The target is a CpXC domain-containing protein from unclassified Candidatus Riflebacteria.

Target sequence: MSEEHLACSLCSKIPDMLKVELLHSEERLPVEVDKLRCIGGPGNYSSPQIRVCPECGDYFNFIHEHDSEAGMGEGYTDEIISRINPDRVLASLDKARQDTVSGLEYWKKSLSEGYCVEHAKEAIASEQAELASILSEIDRLSEQKK

Starting binder: GKNMTKEELIRELKNLAAYLYAIYRHYAKQVRNGPREDRVESSIQAERAEKLFDIVEQAIEELER

Modelled complex:
Amino acid sequence: MSEEHLACSLCSKIPDMLKVELLHSEERLPVEVDKLRCIGGPGNYSSPQIRVCPECGDYFNFIHEHDSEAGMGEGYTDEIISRINPDRVLASLDKARQDTVSGLEYWKKSLSEGYCVEHAKEAIASEQAELASILSEIDRLSEQKK
Amino acid sequence: GKNMTKEELIRELKNLAAYLYAIYRHYAKQVRNGPREDRVESSIQAERAEKLFDIVEQAIEELER
């Protein structure tokens, strides 16, 4: 743990990496994880949700993945918090952007073909808001590099 | 009668698929942005919707073959 994390009131309580299993264990991620600002991303193993500390600006991957067929059908629910290496933050945001664009394309097709029109309109607005959030964060990081 | 044309059935299945995808997205967002105590139940509901969506998409693909 770096000295910077020890100074942050939120990040000092969040390990650099912690995985817990919610169905077969009493262990839980620190409640401070819930205080991180959610940027975007689905939050699965292939595409984690990106979160940012509102106090120090550090970025985290958050994963919550349920698999009802894991084990002998008992299921598993994993939660993972991991600090993102600063060198990988833009790549992580770009992955979240790509996943959001894919969702937007699905709903635009649904709308254009006349399926579930009212839900499609609501979903497009929601995906556009998430996309804007991700793009704003990318732009903010690009401006800070100047 | 009770018979749908093939085209009518495909249309209904596509509407169902879009609705299931909406349910999936709703619960996936609840996992990301909702209360900690609801995350497990929300992820169970998201997975259920996703599995049903996959089944409906397979049925559509087969009918359109």

All structures and effects here are computed, and none has been confirmed by experiment.

The first mutant combines Y19V and R39I. Tyr19, in the binder's first helix, grazes the target's Cys116 and His119. Arg39, in the second, forms salt bridges with target Asp34 and Glu79 and lies against Phe62. Predicted binding is weaker. No reliable complex emerges, possibly because isoleucine cannot pair with those acids.

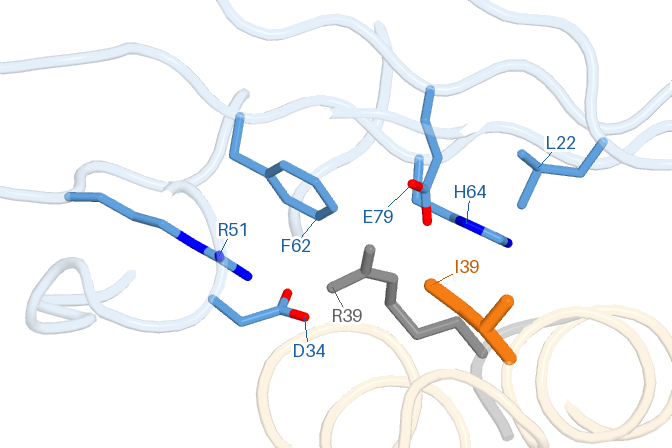
R39I near target Asp34, Phe62 and Glu79, with the old side chain gray, the new one orange and target residues blue. Only one of the repeated predictions is pictured each time, with dashes for its possible hydrogen bonds; only those that persist from model to model count as bonds in the text.

A22L replaces an alanine resting on the target's Trp107 and His119, while R39L takes the same arginine from its acidic partners. This mutant is a much poorer predicted binder, with no dependable placement. Crowding at 22 and lost charge at 39 are both plausible causes.

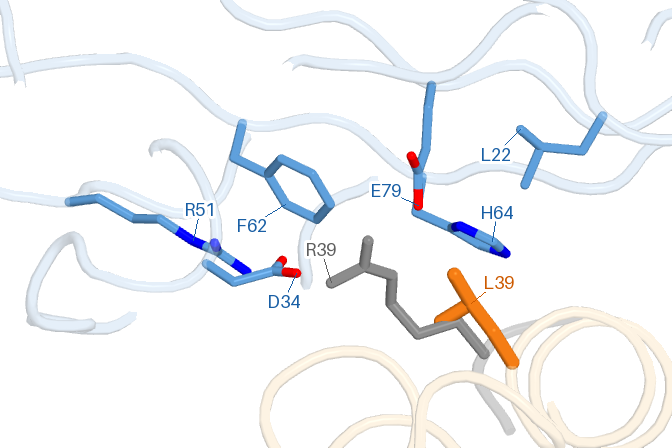
R39L with target Asp34, Arg51, Phe62 and Glu79.

Next come R32L and K51H. Binder Arg32 hydrogen-bonds to the target's Gly41 backbone and pairs with Glu130, while binder Lys51 engages target Ser68 and Glu69. The predicted effect is negative. Leu32 packs against target Pro42, Gln49 and Phe62, but His51 finds no stable partner, so nonpolar contact seems not to repay the lost salt bridges.

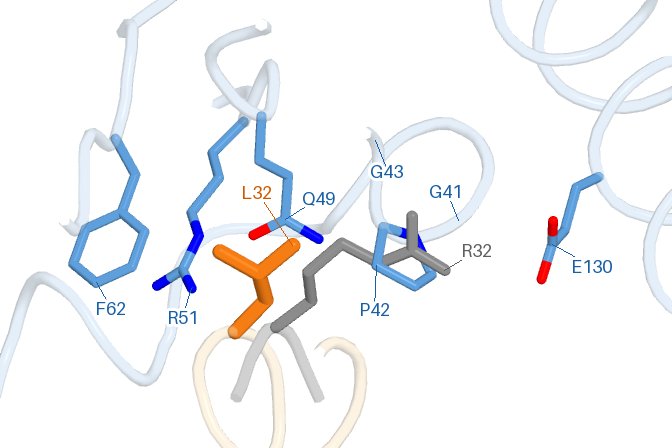
R32L among target Gly41, Pro42, Gln49, Phe62 and Glu130.

A22G trims the side chain facing target Trp107 and His119, and I23L alters a neighbor with no lasting target contact. The pair is predicted to bind better and becomes the best design so far. Gly22 only brushes those rings, Leu23 stays clear, and binder Ser43 now packs against target His64. The helices may settle differently, though neither change can be credited alone.

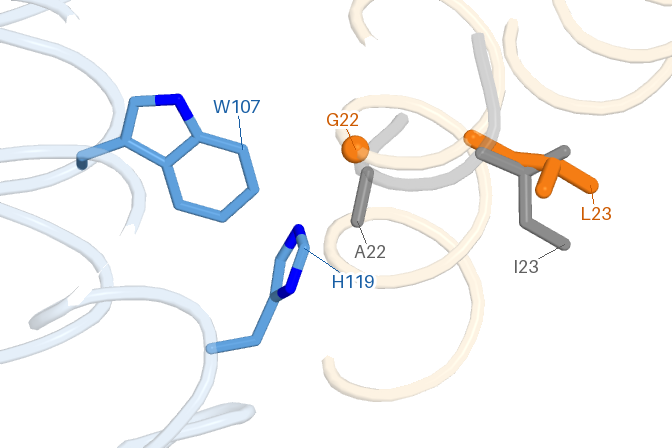
A22G and I23L, shown with target Trp107 and His119.

On this new background, K14M replaces a lysine lying against target Tyr115, and R32L again removes the partner of target Glu130. Predicted binding is much weaker, and the model cannot place the binder with confidence. Leu32 did allow a placement earlier, so Met14 or the background probably contributes.

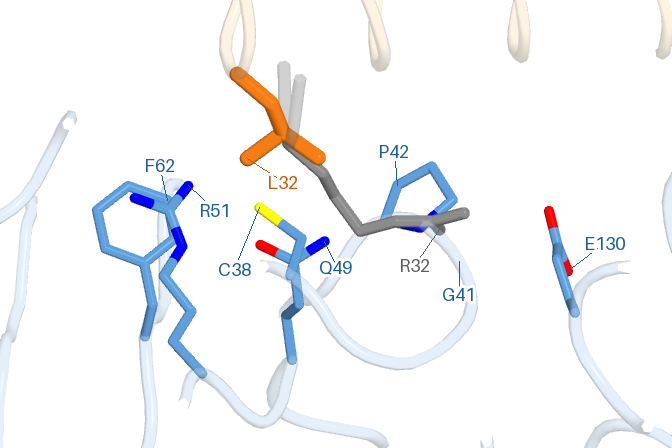
R32L with target Pro42, Gln49, Arg51 and Glu130.

N15Y, K29L, R32A and R39Y arrive together. Binder Asn15 and Lys29 hydrogen-bond to the target's Cys116 backbone and Ser126, respectively, and the arginines pair with target Glu130, Asp34 and Glu79. The predicted effect is strongly negative. No credible complex forms, perhaps because so many polar anchors go at once.

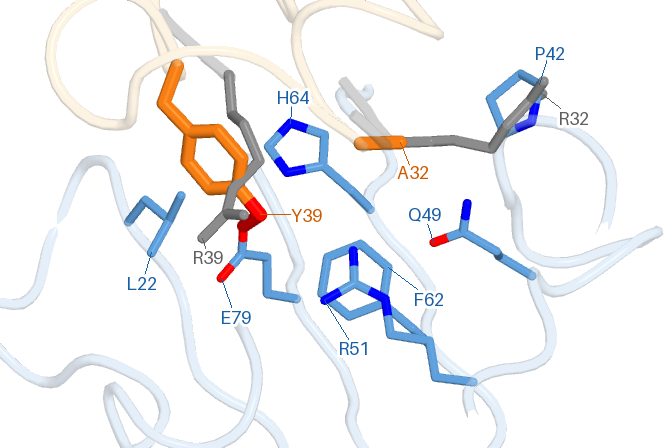
R32A and R39Y with target Gln49, Arg51, Phe62 and Glu79.

R11D reverses the charge of a residue resting on target Tyr115, and A28R lengthens one with no steady contact. The mutant is a better predicted binder, and both changes are kept. Asp11 adds a hydrogen bond to Tyr115, while the binder's Arg28 reaches the target backbone at Pro42, Gly43 and His64. Either could help, since a carboxylate suits a tyrosine hydroxyl and arginine suits backbone carbonyls.

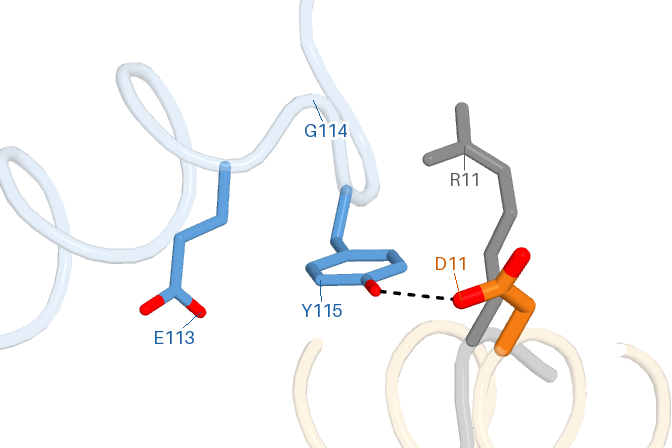
R11D beside target Gly114 and Tyr115.

The next mutant carries K14H, Y24D, R48I and E50K. Binder Lys14 leans on target Tyr115, Tyr24 skims target Asn44, and Arg48 and Glu50 have no regular partner. Predicted binding is stronger, making this the best design so far. His14 still packs against Tyr115, and the other new residues stay off the target. The contacts do not explain the gain.

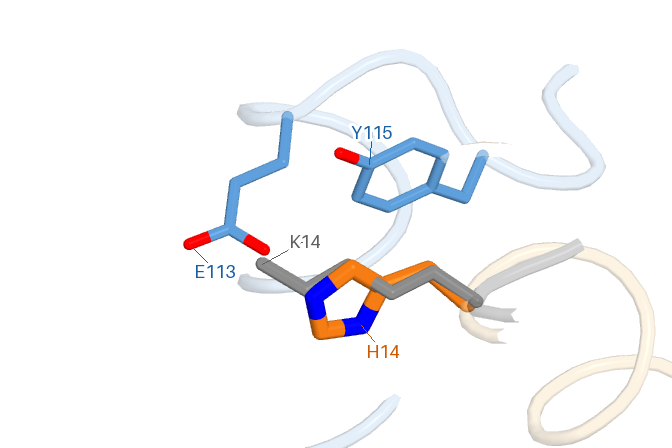
K14H beside target Glu113 and Tyr115.

D11R, H14K and K50E restore starting residues, and H26F accompanies them. Of the binder residues replaced, only Asp11 and His14 hold the target, both at Tyr115. This mutant is predicted to bind far worse. Arg11 and Lys14 still pack there, but the hydrogen bond is gone. Its loss may matter, though the changes away from the interface could too.

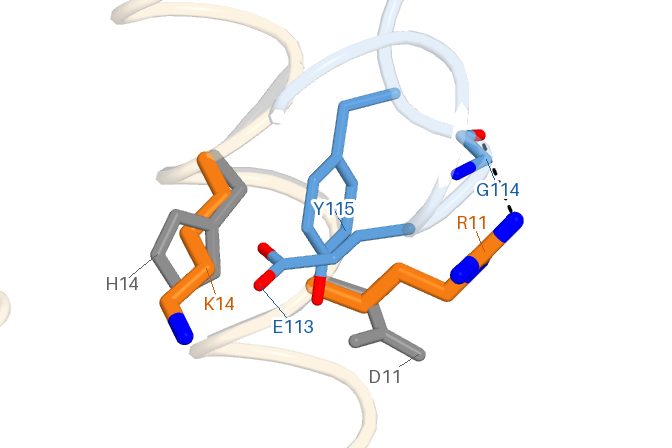
D11R and H14K with target Glu113, Gly114 and Tyr115.

R28M and R36K alter binder arginines that hydrogen-bond to the target backbone, the former at Pro42 and His64, the latter at Leu29 and Pro30. Arg36 also pairs with target Asp34. The predicted effect is large and negative. Met28 makes only glancing contact, and Lys36 keeps the salt bridge but loses the backbone bonds, suggesting that charge alone is not enough.

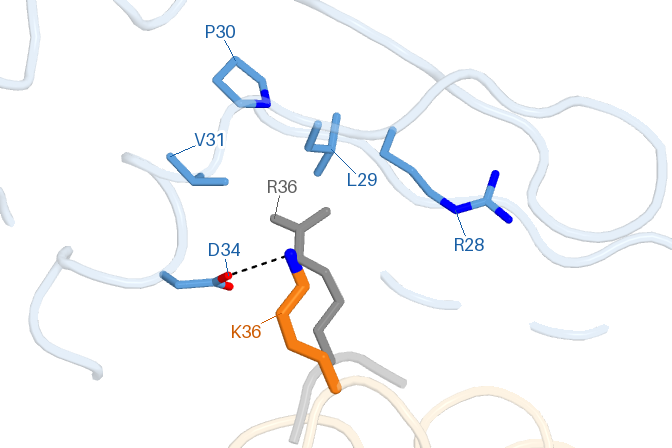
R36K with target Leu29, Pro30, Val31 and Asp34.

D11F, H14F and N15Q change the binder residues around target Tyr115, while R25W replaces an arginine bridging target Asp99 and Glu127. The result is a far poorer predicted binder. Tyr115 remains covered, and Trp25 packs against target Trp107 and hydrogen-bonds to Glu127. The added rings apparently cannot offset losing Arg25's salt bridges and the hydrogen bonds of binder Asp11 and Arg28.

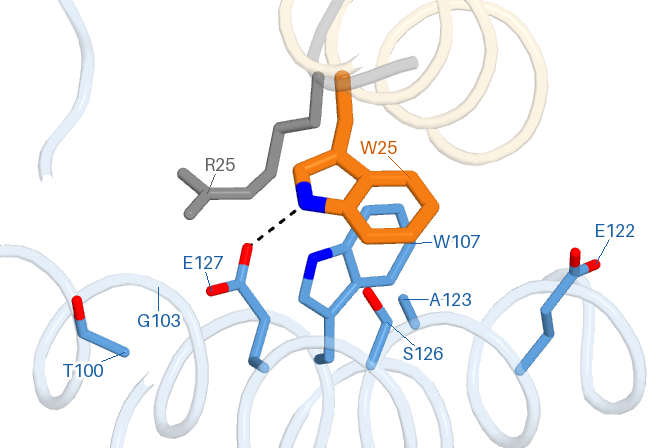
R25W with target Trp107, Ala123, Ser126 and Glu127.

R32V shortens the partner of target Gly41 and Glu130. E47S removes an acid that hydrogen-bonds to target Ser68 but sits near the like-charged Asp67. Predicted binding is far weaker. Val32 touches target Pro42 and Gln49, and Ser47 touches His66, so any relief from repulsion seems outweighed by lost polar bonds.

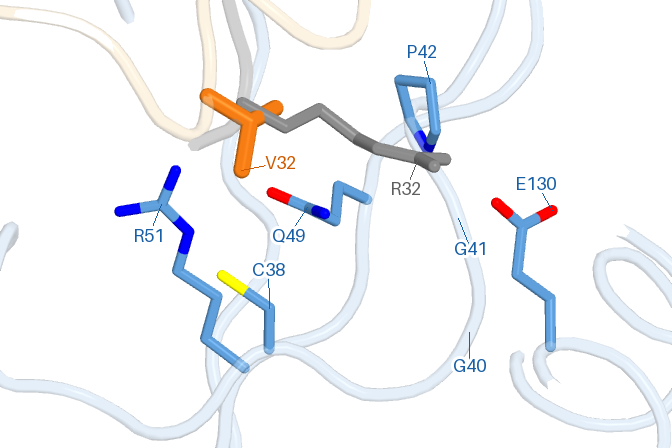
R32V with target Gly41, Pro42, Gln49 and Glu130.

Another mutant combines D11E, A17E, K29R and V31G. Binder Asp11 and Lys29 hydrogen-bond to target Tyr115 and Ser126, Ala17 grazes target Tyr106, and binder Val31 rests on target His64. It is predicted to bind much worse. Glu11 slips from Tyr115, and Gly31 meets His64 only through its backbone. Arg29 pairs with target Glu127 and Glu130, but binder Arg32 loses Glu130, so the arginines may compete.

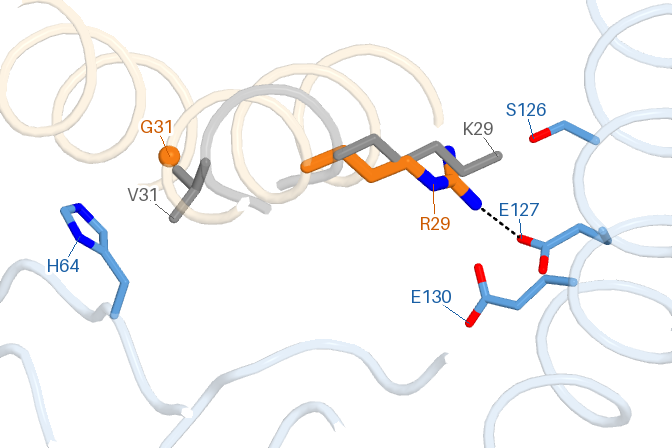
K29R and V31G with target His64, Ser126, Glu127 and Glu130.

R28S shortens the arginine bonded to the target backbone at Pro42 and His64, and V40L enlarges a valine touching target Leu22. Predicted binding is about the same, and neither change is kept. Ser28 meets target Asn44 and Tyr45, hydrogen-bonding to the latter's backbone, while Leu40 moves to target Thr77. These contacts may compensate for those lost.

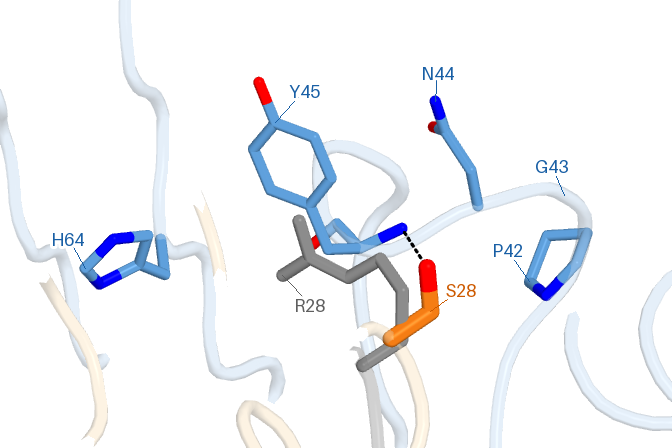
R28S with target Pro42, Asn44, Tyr45 and His64.

A17M, R25G, R32M and I44L are tried together. Binder Ala17 skims target Tyr106, the arginines pair with target Asp99, Glu127 and Glu130, and binder Ile44 packs against target His66. The predicted effect is sharply negative. Met32 lies against target Pro42, Gln49, Phe62 and His64, but Gly25 loses contact, and Met17 and Leu44 barely reach. Leaving the acids without these partners is a likely cost.

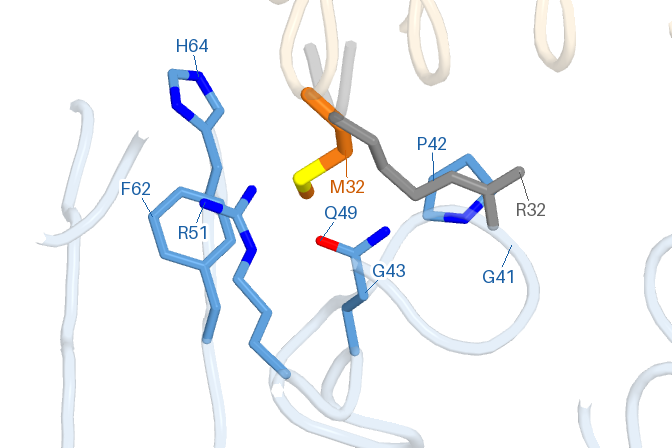
R32M among target Pro42, Gln49, Phe62 and His64.

R36M, R39H, F53H and E57R all fall in the second helix. The arginines share target Asp34, Phe53 rests on target Tyr106, and Glu57 has no steady partner. This is a much poorer predicted binder, and its position on the target is uncertain. Methionine and a mostly neutral histidine are probably poor substitutes beside Asp34 and Glu79.

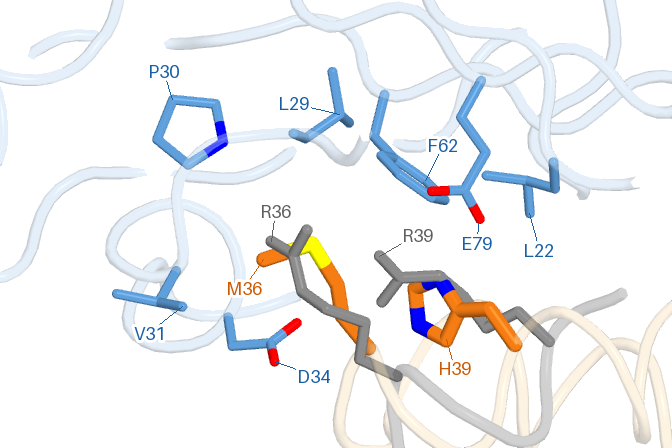
R36M and R39H with target Leu29, Pro30, Asp34 and Glu79.

A18V enlarges an alanine that touches target Cys116 and bonds through its backbone to Tyr106, while R25H replaces the partner of target Asp99 and Glu127. The mutant is predicted to bind worse. Val18 reaches target Trp107, Ser110 and Tyr115, and His25 hydrogen-bonds to Glu127 without a salt bridge. Lost charge pairing or crowding at 18 could be responsible.

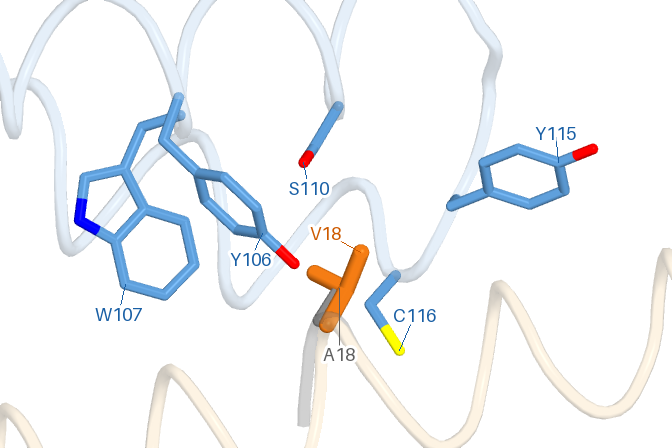
A18V with target Tyr106, Trp107, Ser110, Tyr115 and Cys116.

The best design overall carries R11D, K14H, A22G, I23L, Y24D, A28R, R48I and E50K. It is a far better predicted binder than the start, with a confidently modelled interface.

Final binder: GKNMTKEELIDELHNLAAYLYGLDRHYRKQVRNGPREDRVESSIQAEIAKKLFDIVEQAIEELER

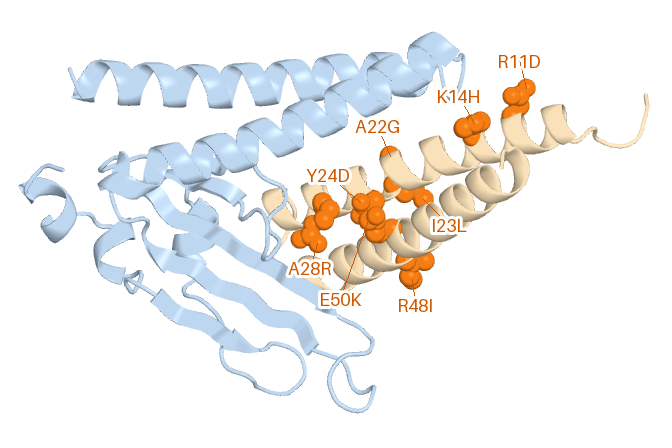
The whole final complex, with the target pale blue, the binder pale orange and side chains that differ from the start as orange spheres.

The predictions favor a binder that meets this target's acids with arginines: Arg25 for Asp99 and Glu127, Arg32 for Glu130, Arg36 for Asp34, and Arg39 for Asp34 and Glu79. Every mutant replacing one of them fares worse, although always alongside other changes. Position 28 appears to want a side chain that can bond to the target backbone, and serine is tolerated there in the company of Leu40.

Around target Tyr115, the favored binder residues are Asp11, His14 and Asn15. Small side chains at binder positions 18 and 22, with aromatic Tyr21 and Phe53, suit the surface formed by the target's Tyr106, Trp107 and Cys116. Binder Glu47 and Lys51 supply polar partners for target Ser68 and Glu69. The predictions argue chiefly against trading salt bridges and hydrogen bonds for hydrophobic bulk, even where it adds packing.